# Design review: a minibinder against acireductone dioxygenase

This site on acireductone dioxygenase from Protostomia posed a mixed chemical problem. A strand with exposed backbone and alternating acidic and basic side chains lay beside a loop bearing leucine, proline and tryptophan, and one small binder had to accommodate both. All structures and outcomes here were computed, and none was measured in an assay.

Target sequence: MVKVWRMIDNVVDPRDQCQRNPPEPLKLEDLSEIGVLYYHVPEKSGLEKIAKERGYDSRDEITINREKMPNYDEKIKNFFEEHLHTDEEIRYIIDGHGYFDVRNKNDKWIRILSEPGDLLILPAGIYHRFTPDHDDYIHVTRLFQGLPKWEAHNRSNTTDSMNERKEYVQKIESN

Starting binder: VLIINYNLNSDKANDEEYLRKVIKEQYKKMKKLKKEMKKNGDDSSIIFYIIYKNGHKFELRLR

The two are predicted to dock like this:
């Protein structure tokens, strides 16, 4: 079962759980209301049906590992920049764990703990960020709709005006 | 399944713009080939791999 919670407002170390006090756990329904999809896929081979149905034609694998990745702290800082993509962000956790943070309808951070077998699909236009936890290790398959775009668009007044952002906001407001 | 491998040259391996061009051109070729295969009764998938110097792989599958 995927674990989701509202984040504390004053984050000291983003690699901590960052739960509120008292804790505010959330449910999968809270993710679906903001367009975030979750599947439990216990084996990597199980991705093929979903990839075919949703048009995920390309993929790669990335390993985030403090001990072996040069410039690790700089790279993690870049992953934690709040941004959106103009296509879906699809991540399947092969091993390790990490946090995907997404903005809810009230522009507040929700934190998603991702673990092996978790498939997360973040919609185009959602503001989000990523960090490993203190174990500094996660192994992920990245899937892409058709061809990868690779662009991260850091949050600004410009990204607020992008068509994909406007379409996303309109879609979740009608939920 | 038809498999196509592309080994990256070091001079352009980390150039995102270059990688986009390579992937886009291969996708066009794959679509043309897939149409020809289907026209001839062959429904096989095509998989294109880019093999990076660091051992990482990018996979593009056309079903």
């Amino acid at each position: 079962m995927v674990k989701v919670w509202r984040m504390i407002d004053n984050v000291v170390d983003p690699r901590d759980q960052c739960q509120r006090n008292p804790p505010e756990p959330l449910k999968l329904e809270d993710l679906s209301e903001i367009g975030v999809l979750y599947y439990h896929v216990p084996e990597k081979s199980g991705l093929e049906k979903i990839a075919k149905e949703r048009g995920y034609d390309s993929r790669d694998e990335i390993t985030i590992n403090r001990e072996k990745m040069p410039n690790y702290d700089e790279k993690i800082k870049n992953f934690f920049e709040e941004h959106l993509h103009t296509d879906e962000e699809i991540r399947y956790i092969i091993d390790g764990h990490g946090y995907f943070d997404v903005r809810n309808k009230n522009d507040k951070w929700i934190r998603i703990l991702s673990e092996p077998g978790d498939l997360l699909i973040l919609p185009a236009g959602i503001y989000h960020r990523f960090t490993p936890d203190h174990d500094d290790y996660i192994h992920v398959t990245r899937l892409f709709q058709g061809l990868p775009k690779w662009e991260a668009h850091n949050r600004s007044n410009t990204t607020d005006s992008m068509n994909e952002r406007k379409e996303y906001v309109q879609k979740i407001e009608s939920n | 399944v038809l498999i196509i491998n592309y080994n990256l040259n070091s001079d352009k391996a980390n150039d995102e713009e270059y990688l986009r061009k390579v992937i886009k051109e291969q996708y066009k070729k794959m679509k043309k080939l897939k149409k020809e295969m289907k026209k001839n009764g062959d429904d096989s998938s095509i998989i294109f791999y880019i093999i990076y110097k660091n051992g990482h792989k990018f996979e593009l599958r056309l079903r």

Each step changed one binder residue in the reference, the best design up to that point.

## The pairing strand and the helix

The first step changed lysine 57 to tryptophan in the binder's third strand, where the lysine had only grazed the target's Arg59, Asp60 and Glu61. Per the model, recognition probably stayed intact, and the reference stood. Tryptophan lay against target Arg59 and Glu61, forming a backbone hydrogen bond with the latter, but a lost salt bridge between binder Arg63 and target Glu48 may have offset this.

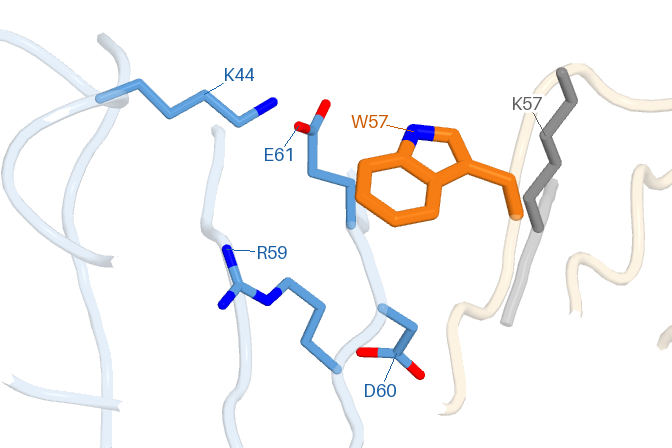
Lysine 57 (gray) to tryptophan (orange), with target Arg59, Asp60 and Glu61 in blue. Here and below, any dashes link polar atoms that lie close in one sampled model; the discussion ignores those that don't recur across predictions.

Isoleucine 23, resting on the target's Pro148 and Trp150 from the first helix, was changed to phenylalanine. Recognition was predicted to deteriorate. The ring could not be placed reliably, perhaps because it was too bulky for this spot.

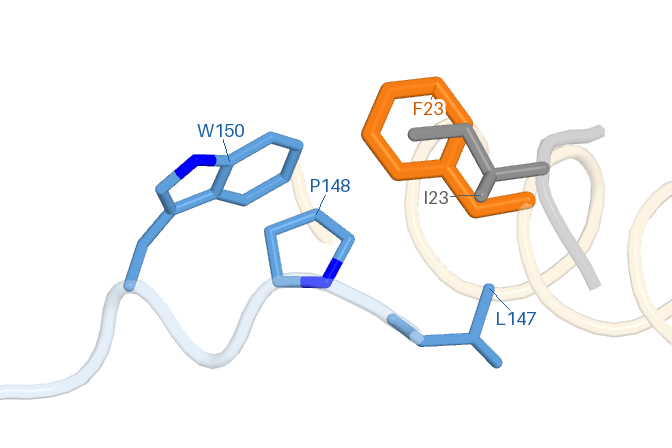
Isoleucine 23 to phenylalanine, with target Leu147, Pro148 and Trp150.

Changing leucine 19 to glutamine replaced a helix residue that just brushed the target's Trp150. This yielded a binder expected to grip more firmly, which became the reference. Glutamine made no consistent contact, and binder Leu60 lost its packing against target Ser58 and Leu147, so the contacts did not explain the gain.

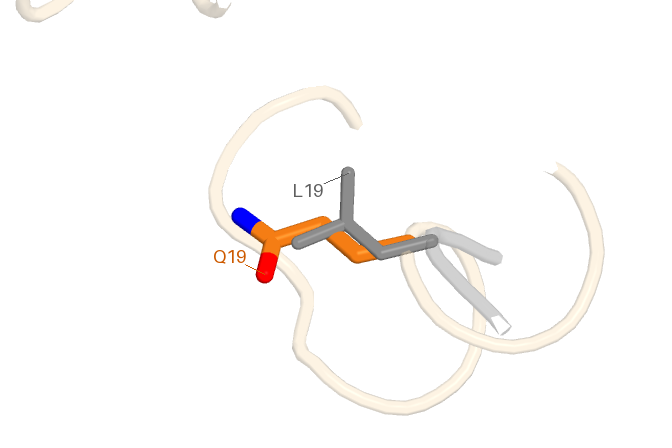
Leucine 19 to glutamine, with the old binder overlaid on the new pose.

## The binder's C-terminal end

Arginine 61 was changed to lysine. The arginine had paired backbones with the target's Asp57 and formed a salt bridge with its Glu48, while lying near its positively charged Arg59. Modelled binding was essentially unchanged. Lysine kept all these interactions, presumably including the repulsion.

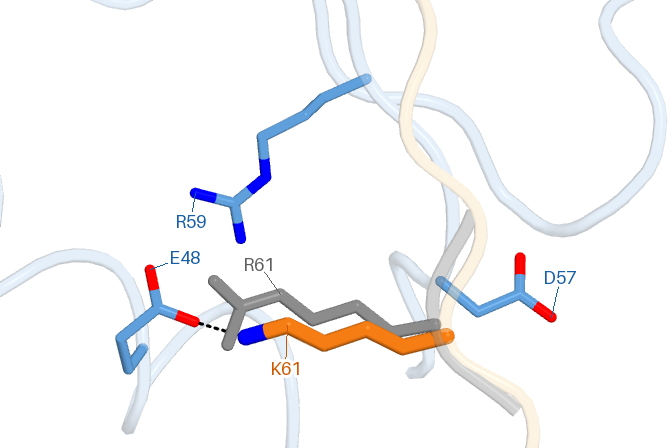
Arginine 61 to lysine, with target Glu48, Asp57 and Arg59.

The terminal arginine 63, which leaned on the target's Lys52, was changed to proline. The predicted complex seemed just as tightly bound. Proline found no lasting partner, and binder Glu59 lost its salt bridge to target Arg59, suggesting that neither contact was essential.

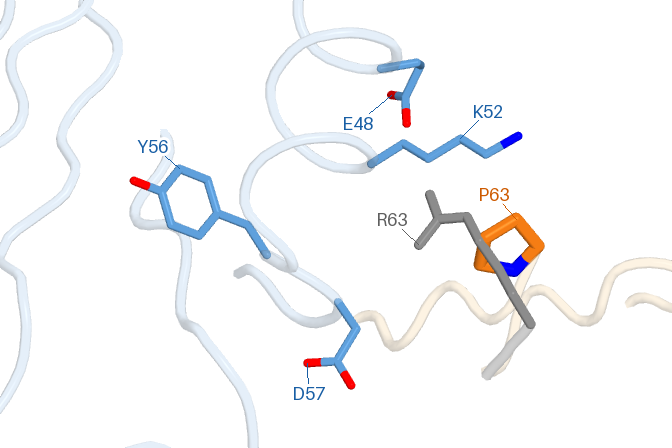
Arginine 63 to proline, with target Glu48, Lys52, Tyr56 and Asp57.

Changing arginine 61 to leucine removed the charge near the target's Glu48 and Arg59. Per the model, this probably enhanced recognition, and the variant became the reference. The backbone bond to target Asp57 survived, and relief from repulsion likely outweighed the lost salt bridge.

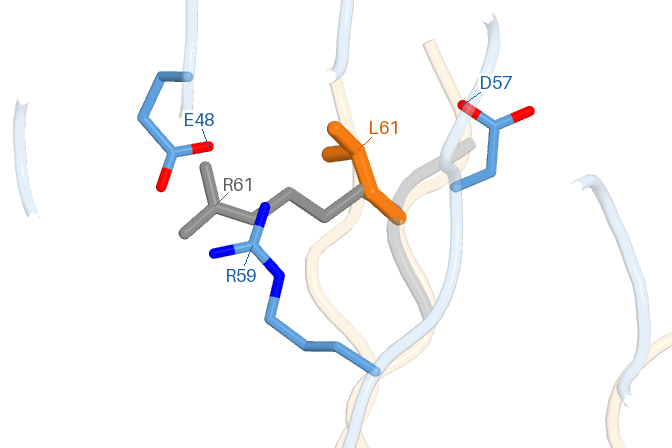
Arginine 61 to leucine, with target Glu48, Asp57 and Arg59.

## Around the target's Trp150 and Arg59

In the helix, arginine 20, which lay against the target's Trp150, was changed to lysine. Recognition was expected to deteriorate. Lysine kept the charge and touched the same ring, leaving no clear reason for the decline.

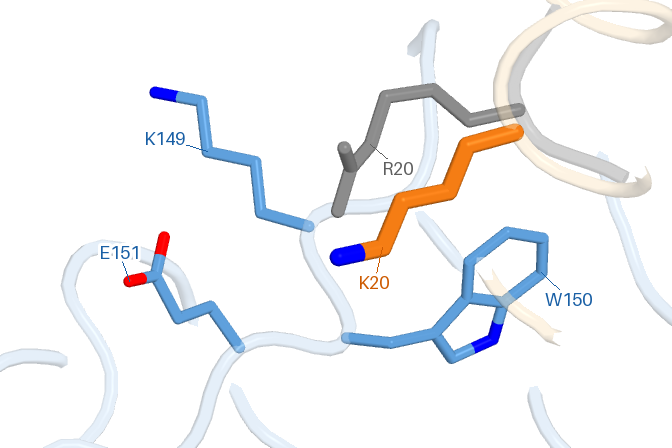
Arginine 20 to lysine, with target Lys149, Trp150 and Glu151.

One turn away, glutamate 16 also rested on the target's Trp150 and was changed to isoleucine. The resulting binder was predicted to grip less firmly. Isoleucine held no stable contact, and binder Gln19, which by now touched that tryptophan in the reference, lost it too. The branched side chain may have lacked the reach to cover the ring.

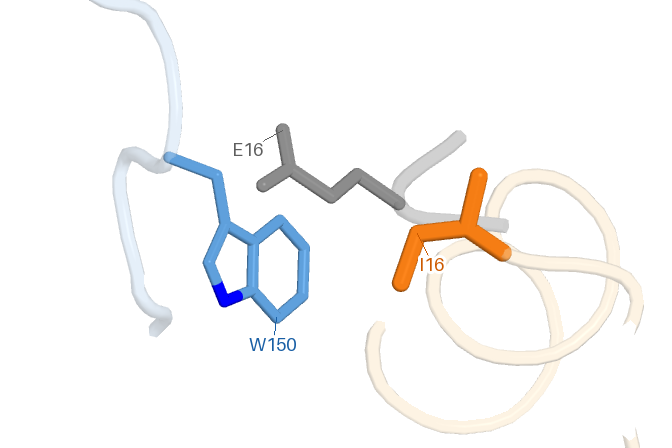
Glutamate 16 to isoleucine, with target Trp150.

Changing glutamate 59 to aspartate shortened a strand residue that met the target's Arg59 through backbone pairing, packing and a salt bridge. Computed binding was greatly weakened. Aspartate kept all but the salt bridge, whose loss had been tolerated earlier. A wider shift was the likelier cause, since binder Glu16 and Gln19 left target Trp150 and binder Phe58 left target Phe144, although other contacts formed.

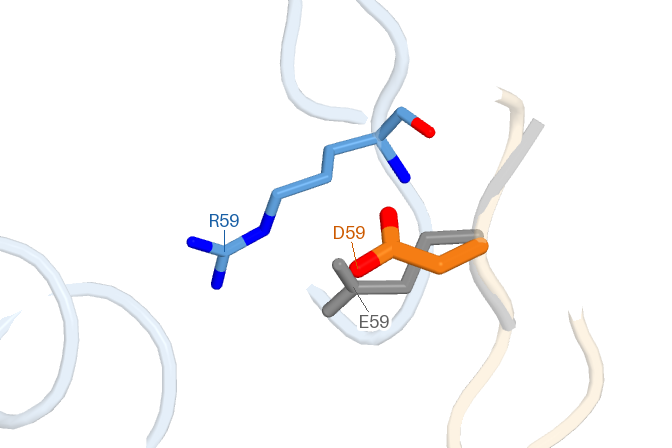
Glutamate 59 to aspartate, with target Arg59.

Changing arginine 20 to aspartate reversed a charge lying against the target's Trp150. The modelled complex seemed more tightly bound, and this became the reference. Aspartate kept the packing and added a hydrogen bond to the tryptophan. That bond plausibly supplied the gain, as a carboxylate is a good acceptor for an indole NH.

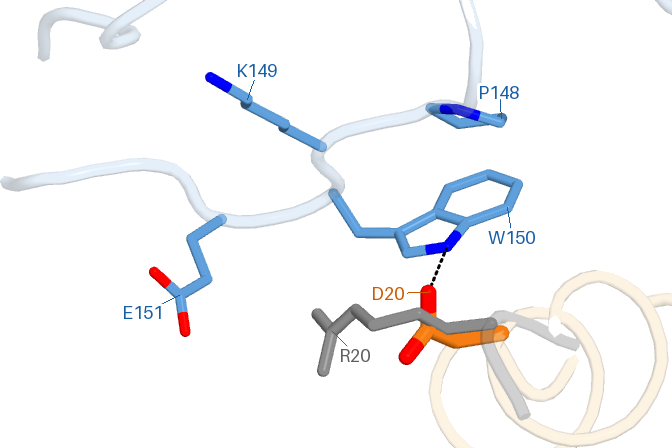
Arginine 20 to aspartate, with target Pro148, Lys149, Trp150 and Glu151.

## Between the target's strand and loop

Leucine 60, a strand residue touching the target's Leu147, was changed to asparagine. Per the model, recognition probably remained intact, and leucine was retained. Asparagine formed hydrogen bonds to the target's Ser58 and the backbone of its Asp57, apparently a fair exchange for nonpolar packing.

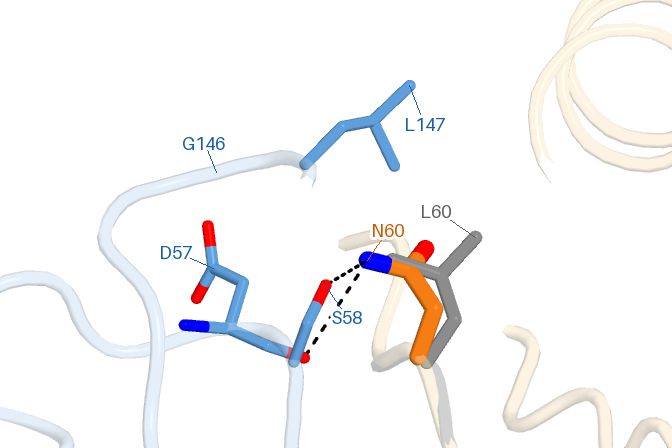
Leucine 60 to asparagine, with target Asp57, Ser58, Gly146 and Leu147.

Phenylalanine 58, nestled against the target's Ser58, Phe144 and Pro148, was changed to methionine. Recognition was forecast to worsen. Methionine kept target Pro148 but traded the other partners for Arg59, Asp60 and Trp150, while binder Asp20 lost its hydrogen bond. A flexible chain probably filled this space less well than a flat ring.

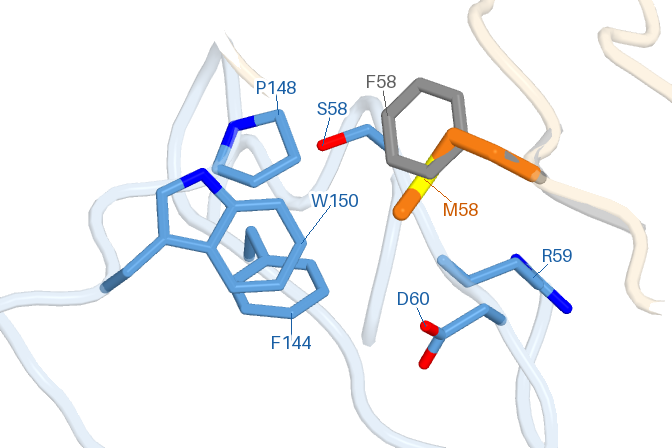
Phenylalanine 58 to methionine, with target Ser58, Arg59, Asp60, Phe144, Pro148 and Trp150.

Histidine 56, hydrogen-bonded to the target's Asp60 and the backbone of its Glu61, was changed to asparagine. This gave a binder predicted to grip far less firmly. Asparagine made no persistent contact and, though polar, was probably too short to span those partners.

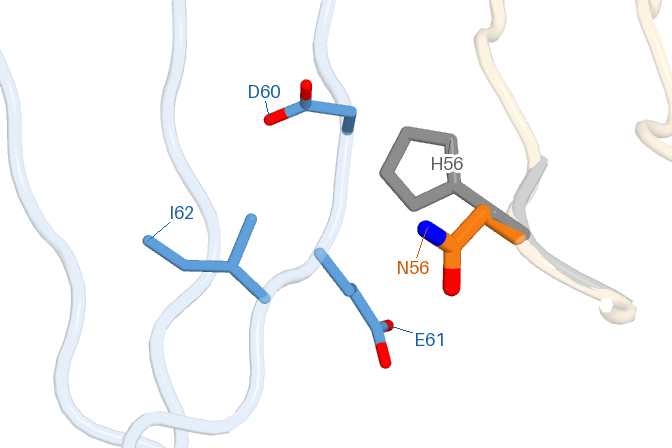
Histidine 56 to asparagine, with target Asp60, Glu61 and Ile62.

Isoleucine 23, now seated on the target's Leu147 and Pro148, was changed to alanine. Modelled binding was sharply weakened. Alanine only skimmed that leucine, likely leaving a gap between the binder's helix and the target's loop.

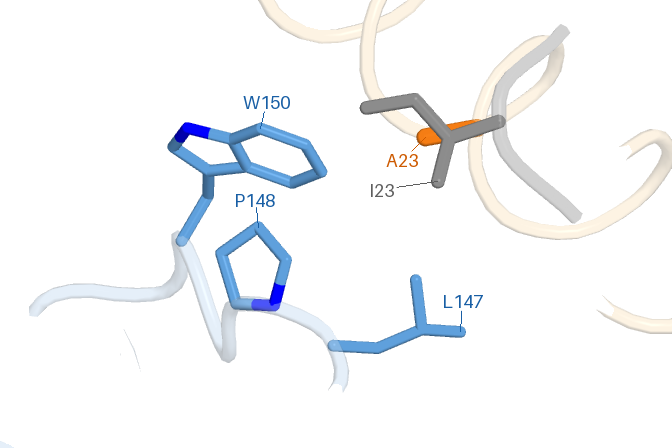
Isoleucine 23 to alanine, with target Leu147, Pro148 and Trp150.

Changing histidine 56 to methionine put a nonpolar chain where the ring had engaged the target's Asp60 and Glu61. The computed complex seemed more loosely bound. Methionine made only glancing contact with target Glu61 and Ile62, and the missing hydrogen bonds probably accounted for the decline.

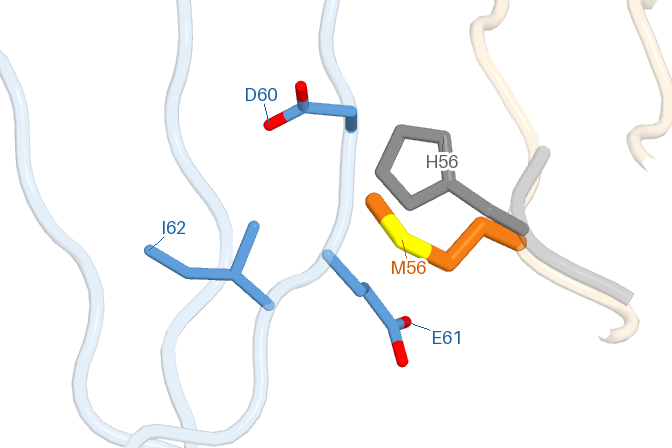
Histidine 56 to methionine, with target Asp60, Glu61 and Ile62.

## Beside the target's Asp57

Arginine 63, which in this reference touched the target's Lys52 and formed a salt bridge with its Asp57, was changed to lysine. Per the model, recognition was probably preserved, and arginine stayed. Lysine scarcely reached the aspartate, again suggesting that the terminal side chain contributed little.

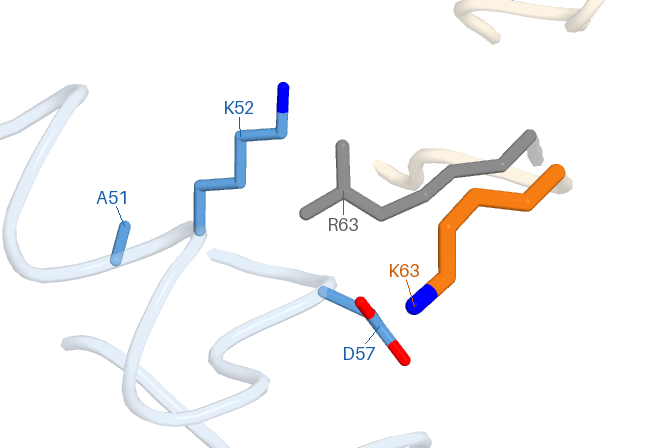
Arginine 63 to lysine, with target Ala51, Lys52 and Asp57.

Leucine 61, whose backbone paired with the target's Asp57, was changed to valine. Recognition was predicted to continue unaltered, so the reference stood. Valine kept the backbone bond and, being uncharged too, presumably avoided the same repulsion.

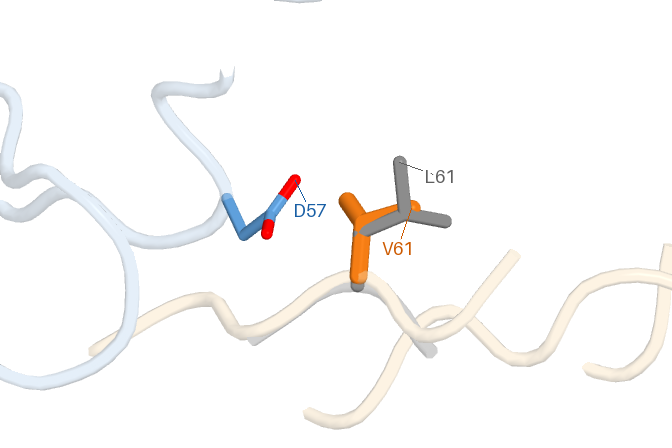
Leucine 61 to valine, with target Asp57.

## The whole interface

The best design carried leucine 19 to glutamine, arginine 61 to leucine and arginine 20 to aspartate. It was predicted to bind far better than the start, through a confidently modelled interface.

Final binder: VLIINYNLNSDKANDEEYQDKVIKEQYKKMKKLKKEMKKNGDDSSIIFYIIYKNGHKFELLLR

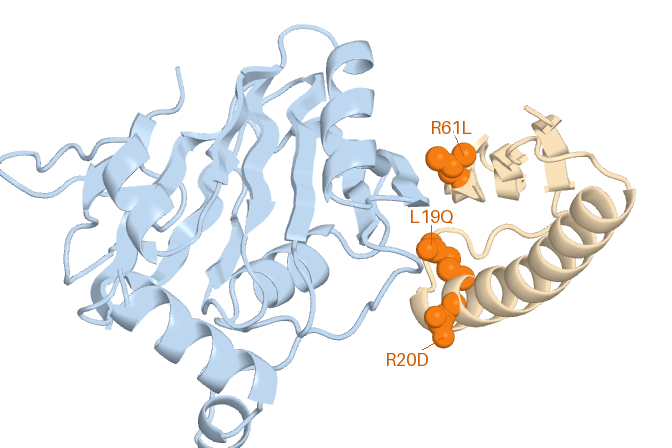
The final complex, with the target pale blue, the binder pale orange and side chains that differ from the start as orange spheres.

Along the target's strand, the predictions favored backbone pairing through binder positions 59 and 61, with glutamate at 59 and an uncharged residue such as leucine or valine at 61. They also favored histidine at 56 for hydrogen bonds to target Asp60 and Glu61, and phenylalanine at 58 against target Phe144 and Pro148.

On the binder's helix, they favored isoleucine at 23 against the target's loop, with Glu16, Gln19 and Asp20 gathered around target Trp150. Binder positions 57, 60 and 63 tolerated the changes tried. The predictions argued against a positive charge at 20 or 61, a much larger or smaller residue at 23, isoleucine at 16, a shorter acid at 59, and loss of the rings at 56 and 58.